Designing a nanobody against a GntR-type protein

An aspartate flanked by arginines marks this site on an HTH gntR-type domain-containing protein from Actinomycetota, where a largely helical surface mixes charged and nonpolar side chains. All structures and binding outcomes here are computed predictions, and none has been measured.

Target: MVRLDVVSVIDAVTADLRARVLSGDLPPGQALVETDVAGRYDVARPTAKAAIENLVRERLLERSAHKTARVMRLTPEDARDIYRSRAVIEAEALRVLARTRVVPPAARAANAEIAALTDASPRDAVDPDMRFHASLVDAIGSERTTRMYRSLVSEVVLCMSQVQGASLLPTEVIVAEHERLLELIEAGEGDAAAALLGEHIGRARERLVERLGGEPGPEASAPSSVLRASGGGEDTAGA

Starting nanobody: QVQLVESGGGLVQPGRSLRLSCAASGYTNSIYYAAWYRQAPGKQRELVASIEFFDYKKYADSVKGRFTISRDNGKNTVYLQMNSLKPEDTAVYYCNVSLGDYWGQGTQVTVSS

Predicted starting complex, target first:
């Protein structure tokens, strides 16, 4: 009998494996064998099987004809589809938020976290970048939209594990465009926010497609409409 | 070599607060999964709270609304904010980072009166 007030062993193993898949510690194509998982976590084999089945249901693993689950490998076409779906949901979230002009504090916090990164690893920006976008979607107050969007976020992170977390946009561009989105929300400019989001996501989408081995569309080389390219300083107005 | 060091435990009166910290030295990745467990004398270790990607958090029902897990990847540190402490919260608290591979030595929390 599973207690309702305690995170079960199955849930703990599932969460741990999910983090390994999304961090790239278990790379795309990696097999997850029930006996290996059971040994790793010192749990019964049925517990390991249930955790693997949870990840198959979440579409982080795919089950082969041999019934061996493997970390999902996403194609350039999958990446486009994921990013198109993101754009639809996120653009509507921006329009909803602009009607009330309320910026969620979590979005500001996530952007500040990105701005503070000084690391040599592009992977460190993936989580706070996706938390910025997710916080905007969450703020519209729709439980079903939130659940749907969380699945897309996981698939985005899974794509990024395939390119080893390489930054699709420079950190300064990300921060500046995120700040502009928040400004447009506060100004009640929902359609302008949605348009900027489309440019932001479209550039990232086509660069991801290229890194996954696909042929990028022209958006991959489009300049930021917010942050001007410059040989001078990053924060100068004339750049 | 990864080492986890918990701190912030102590003796407190019921209704008070404590903040536990777990510093992960030598850990080179961002913290994507972390958890706090506790073990009272004569009992098995139990999960108290966990945090995943995107700050998705889960709590044992006995601590919901009173405890908050968080992390700061800039400091490779995981926190447990423990409010409205009860005698039942008395235990050694352990942090776990990176998938069950790394455990701290534990920090004692005692809530008594």
């Amino acid at each position: 009998m599973v207690r309702l007030d305690v995170v079960s062993v199955i849930d703990a193993v599932t969460a741990d494996l999910r983090a390994r898949v999304l961090s790239g510690d278990l790379p795309p194509g990696q097999a997850l064998v029930e006996t290996d998982v059971a040994g790793r976590y010192d749990v019964a084999r049925p517990t390991a099987k249930a955790a693997i089945e949870n990840l198959v249901r979440e579409r982080l693993l795919e089950r082969s004809a041999h019934k061996t689950a493997r970390v999902m490998r996403l194609t350039p076409e999958d990446a486009r589809d994921i990013y198109r779906s993101r754009a639809v949901i996120e653009a509507e979230a921006l329009r909803v938020l602009a009607r009330t002009r309320v910026v969620p504090p979590a979005a500001r916090a996530a952007n500040a976290e990105i701005a503070a990164l000084t690391d040599a690893s592009p992977r460190d920006a993936v989580d706070p970048d996706m938390r910025f976008h997710a916080s905007l979607v969450d703020a519209i107050g729709s439980e079903r939209t939130t659940r749907m969007y969380r699945s897309l976020v996981s698939e985005v992170v899974l794509c990024m594990s395939q390119v080893q977390g390489a930054s699709l946009l420079p950190t300064e561009v990300i921060v500046a465009e995120h700040e502009r989105l928040l400004e447009l929300i506060e100004a009640g400019e929902g359609d302008a926010a949605a348009a900027l989001l489309g440019e932001h996501i479209g550039r990232a989408r086509e660069r991801l497609v290229e890194r996954l081995g696909g042929e990028p569309g022209p958006e991959a080389s489009a300049p930021s409409s917010v942050l001007r390219a410059s040989g001078g300083g990053e924060d100068t107005a004339g750049a | 070599q990864v080492q986890l060091v918990e701190s912030g435990g102590g003796l407190v009166q019921p209704g008070r607060s404590l903040r536990l910290s777990c510093a992960a030295s030598g850990y080179t990745n961002s913290i994507y999964y972390a958890a706090w467990y506790r073990q009272a004398p004569g009992k098995q270790r139990e999960l108290v709270a966990s945090i995943e990607f995107f700050d998705y958090k889960k709590y044992a029902d006995s601590v919901k609304g009173r405890f908050t897990i968080s992390r700061d990847n800039g400091k490779n540190t995981v926190y447990l904010q423990m409010n409205s402490l009860k005698p039942e919260d008395t235990a050694v608290y352990y942090c776990n980072v990176s998938l069950g591979d790394y455990w701290g030595q534990g920090t004692q929390v005692t809530v008594s009166s």

That aspartate, target Asp127, initially forms a salt bridge with binder Arg71 and a hydrogen bond with the backbone of binder Phe54. Numbering is sequential along each chain and follows no antibody scheme. Each round mutates the best binder so far, called the parent sequence.

Round 1. What does Y33T+F54Y do to predicted affinity?

Result: Reduces it sharply. In the parent, CDR1 Tyr33 rests on target Ala15 and Asp16, and CDR2 Phe54 on target Met130, Arg131 and Val153. The variant cannot be placed reliably. The smaller threonine could be responsible, or the added hydroxyl at 54 in mostly nonpolar surroundings.

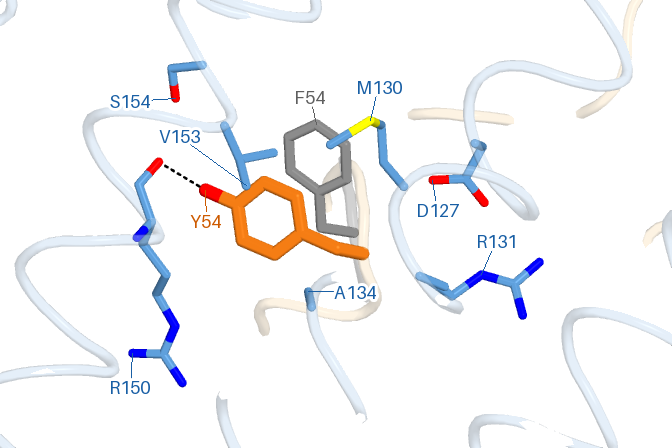
F54Y near target Met130, Arg131 and Val153, with the old side chain gray, the new orange and the target blue. These views use one predicted model apiece and draw its polar contacts as dashes; the description keeps to bonds found in a majority of the models.

Round 2. True or false: K58L+S98G+L99S and the parent sequence are predicted to bind about equally.

Result: False; predicted binding is worse, with no dependable pose. CDR2 Lys58 and CDR3 Ser98 make little contact in the parent, but Leu99 lies against target Asp16 and Arg20. Serine may offer too little surface there.

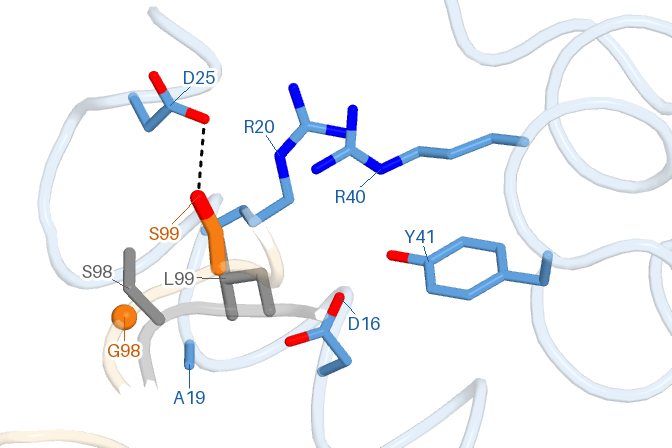
L99S+S98G near target Asp16, Ala19 and Arg20.

Round 3. Would F54W+L99W be expected to bind less well than the parent sequence?

Result: Yes, far less well. Phe54 and Leu99 already sit against the target, so bulky tryptophans may not fit, though the variant's placement is too uncertain to tell.

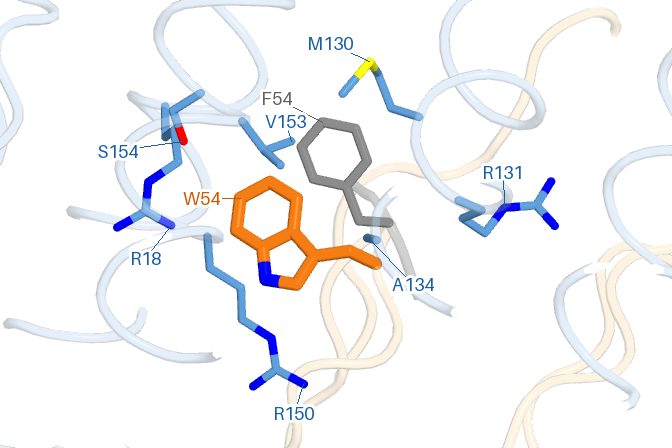
F54W near target Met130, Arg131 and Val153.

Round 4. Which direction does modelled affinity move with E52I+F53L+D55E?

Result: Steeply downward, so the starting design remains the parent sequence. In its CDR2, Glu52 pairs with target Arg18, Phe53 touches target Leu22 and Val157, and Asp55 pairs with target Arg131. No clear pose emerges for the variant. Isoleucine cannot form a salt bridge, making it one suspect.

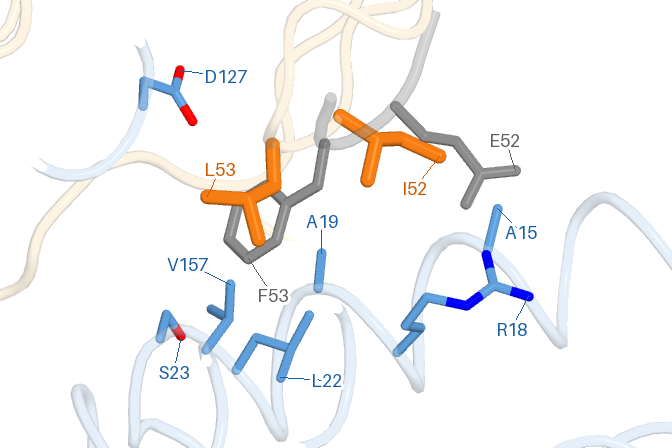
F53L+E52I near target Arg18, Leu22 and Val157.

Round 5. May I ask whether D55N+L99P is bad news for predicted binding?

Result: No, it is good news, and this becomes the parent sequence. Asn55 still touches target Arg131, giving up the salt bridge but also the like charge near target Asp127. Pro99 loses leucine's backbone hydrogen bond to target Asp16 and settles against target Ala19 and Arg20. The pose shifts, bringing binder Tyr32 onto target Ala19 and Leu22. Proline may stiffen CDR3 usefully, but neither mutation is tested alone.

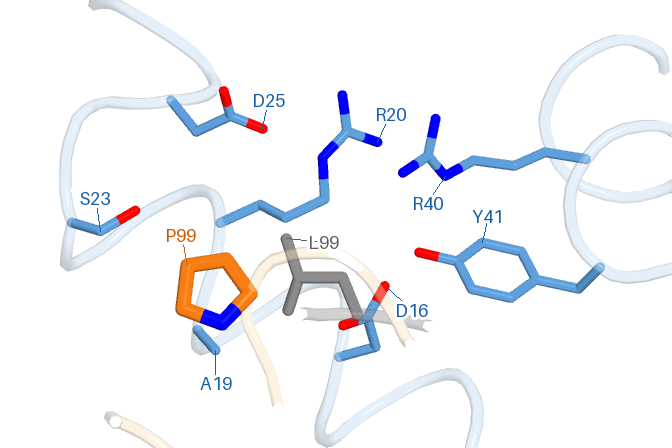
L99P near target Asp16, Ala19 and Arg20.

Round 6. Up, down or flat: how does S30H+Y33M affect computed binding?

Result: Flat, and the parent sequence stays. In CDR1, His30 hydrogen bonds to target Asp124 and touches target Arg123, where serine hardly engages. Met33 only grazes target Ala15, on which tyrosine rests. Gain and loss may cancel.

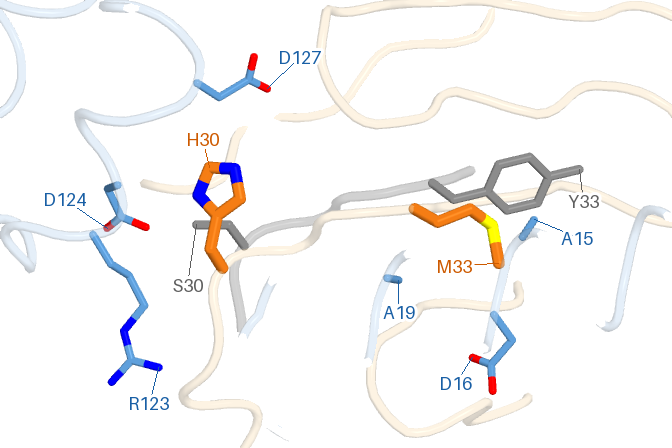
S30H+Y33M near target Ala15, Arg123 and Asp124.

Round 7. What does F53L+S98V do to predicted affinity?

Result: Raises it greatly, and both mutations carry forward. Leu53 keeps contact with target Asp127 and Val157 but leaves Val126. Val98 trades serine's hydrogen bond to target Asp16 for packing against target Ala19 and Arg20, whose methyl and methylene groups plausibly suit valine. The pose shifts again, and binder Asn73 bonds to target Glu113. Leucine at 53 is evidently acceptable here, which hints that its companions caused the loss in round 4.

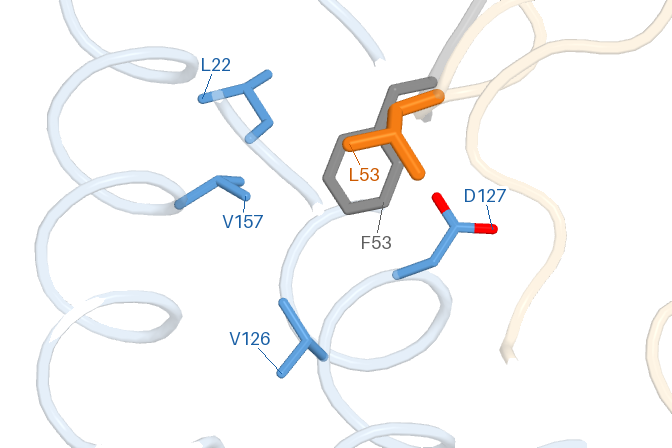
F53L near target Val126, Asp127 and Val157.

Round 8. True or false: F54Q+P99N leaves predicted binding about equal to that of the parent sequence.

Result: False; predicted binding is far worse, and no trustworthy pose remains. Polar amides replace Phe54, which contacts target Met130, Arg131, Val153 and Val157, and Pro99, now beside target Ser23. Lost nonpolar contact or a looser CDR3 could explain it.

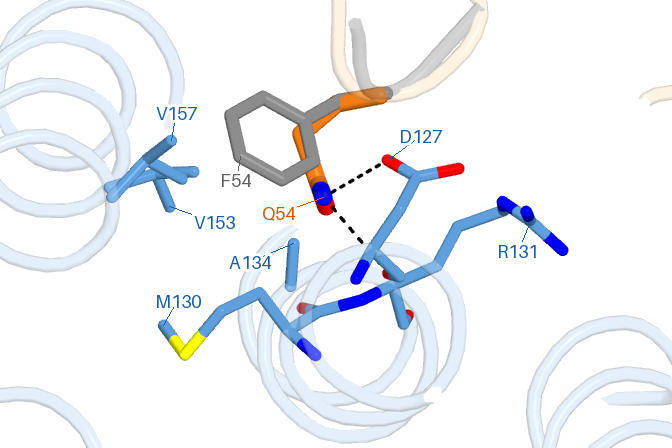
F54Q near target Met130, Val153 and Val157.

Round 9. Would E52P+Y56W be expected to bind less well than the parent sequence?

Result: Yes, much less well. Pro52 loses glutamate's salt bridge to target Arg18 and its contact with target Ala15. Also in CDR2, Trp56 still leans on target Arg150 but lacks tyrosine's hydrogen bond. As in round 4, the missing charge at 52 is a plausible cause.

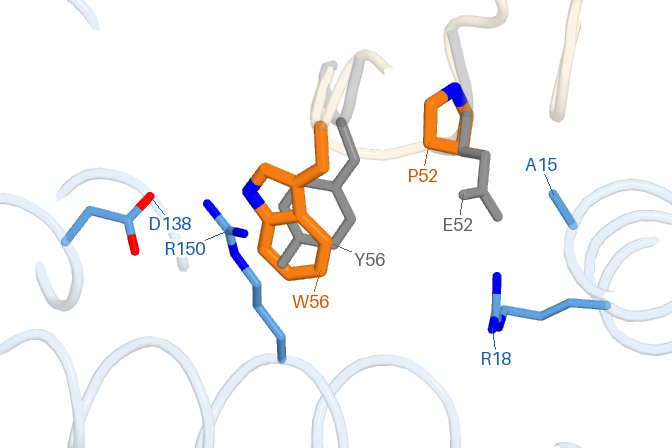
Y56W+E52P near target Ala15, Arg18 and Arg150.

Round 10. Which direction does modelled affinity move with Y56K+V98G?

Result: Far downward. Lys56 loses hold of target Arg150, perhaps repelled by it. Gly98 has no side chain to lay against target Ala19 and Arg20, and binder Gly100 loses its backbone hydrogen bonds to target Arg20 and Asp25, suggesting a less settled CDR3.

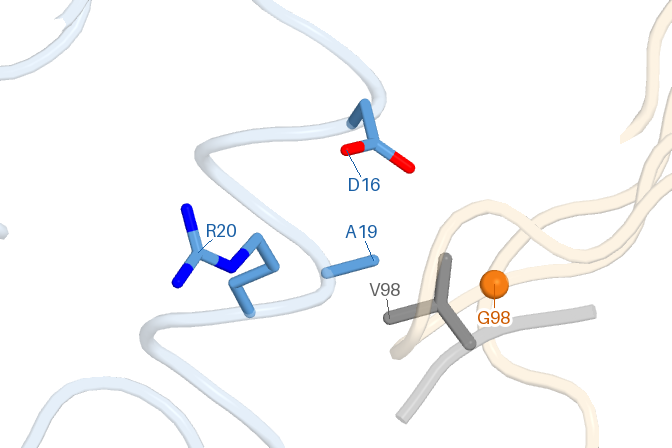
V98G near target Asp16, Ala19 and Arg20.

Round 11. Is F54T+Y56S bad news for predicted binding?

Result: Yes, very bad news, and the variant's position is uncertain. Small polar residues probably cannot replace both Phe54's packing around target Val153 and Tyr56's hold on target Arg150.

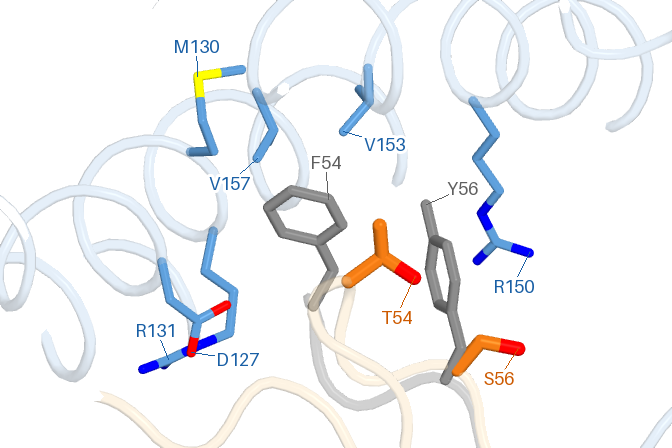
F54T+Y56S laid onto the parent's pose, near target Met130, Arg150 and Val153.

Round 12. Up, down or flat: how does F54M+D101V affect computed binding?

Result: Flat, so the round 7 design remains the parent sequence. Nonpolar Met54 preserves most of phenylalanine's contacts, including the backbone bond to target Asp127. In CDR3, Val101 gives up aspartate's salt bridges with target Arg20 and Arg40, which suggests they are dispensable unless methionine compensates.

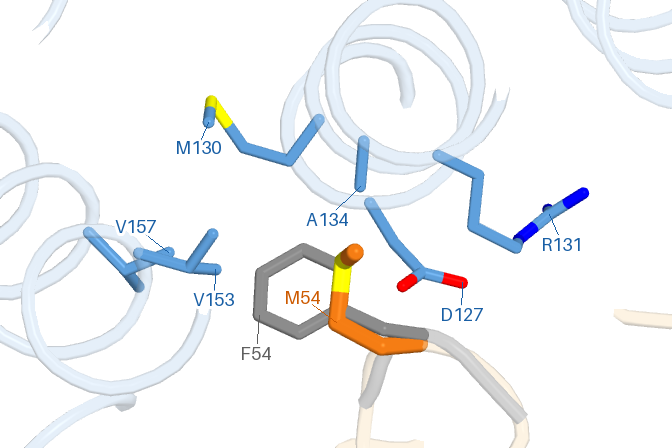
F54M near target Asp127, Met130 and Val153.

Round 13. What does F54L+N55D+Y56V do to predicted affinity?

Result: Raises it, giving a new parent sequence. Leu54 retains the backbone bond to target Asp127 and touches target Arg131 and Val153, though no longer Met130 or Val157. Asp55 restores the like charge near target Asp127, and Val56 lets go of target Arg150. These contacts do not explain the gain, but neither a neutral residue at 55 nor tyrosine at 56 appears essential.

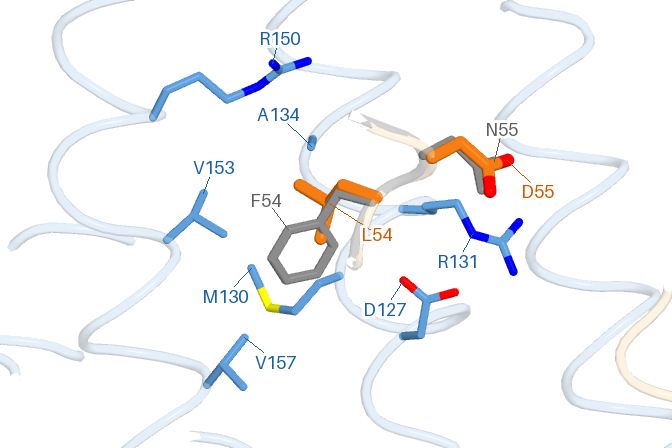
F54L+N55D near target Asp127, Arg131 and Val153.

Round 14. True or false: S30T+Y32E+Y59S and the parent sequence are predicted to bind about equally.

Result: False; predicted binding is far worse. In CDR1, Glu32 gains a salt bridge with target Arg123 but loses tyrosine's packing across target Ala19, Leu22 and Ser23 and its hydrogen bond to target Asp124. Thr30 still bonds to that aspartate, and CDR2 position 59 makes little contact either way, so the lost ring is the likeliest cause.

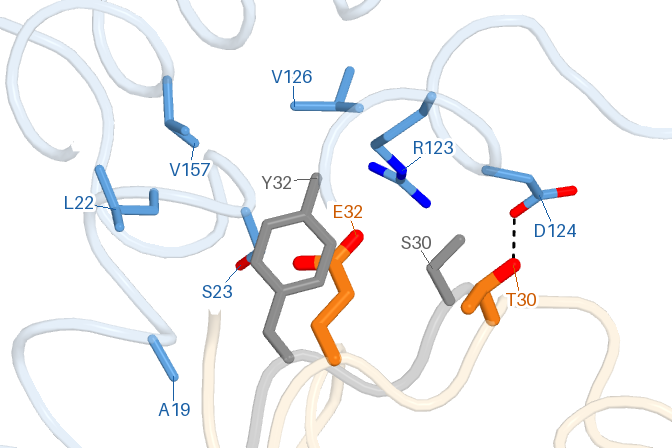
Y32E+S30T near target Ala19, Leu22, Arg123 and Asp124.

The best design comes from round 13 and is predicted to bind far better than the start. It carries F53L+F54L+Y56V+S98V+L99P, with position 55 back at aspartate.

Final nanobody: QVQLVESGGGLVQPGRSLRLSCAASGYTNSIYYAAWYRQAPGKQRELVASIELLDVKKYADSVKGRFTISRDNGKNTVYLQMNSLKPEDTAVYYCNVVPGDYWGQGTQVTVSS

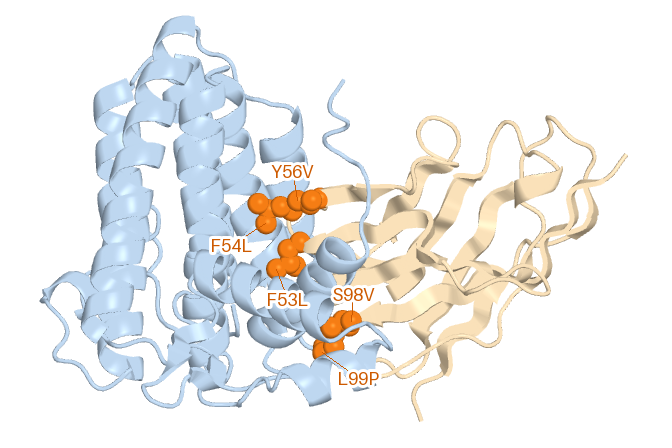
The final complex, with the target pale blue, the binder pale orange and side chains that differ from the start as orange spheres.

The predictions favor moderately sized nonpolar side chains in CDR2 and CDR3, although mutations always come in groups, so individual preferences are inferences. In CDR2, they favor Leu53 against target Val157, and leucine, phenylalanine or methionine at 54 against target Arg131 and Val153, with its backbone bonded to target Asp127. In CDR3, they favor Val98 over target Ala19 and Arg20, followed by Pro99. They also favor keeping Tyr32 and Tyr33 on the target helix around Ala19, and Glu52 paired with target Arg18. Charge at binder positions 55 and 101 seems negotiable, and valine is acceptable at 56. The changes they disfavor are polar or oversized residues at 54 and 99, glycine at 98, glutamate at 32, and removal of the acid at 52.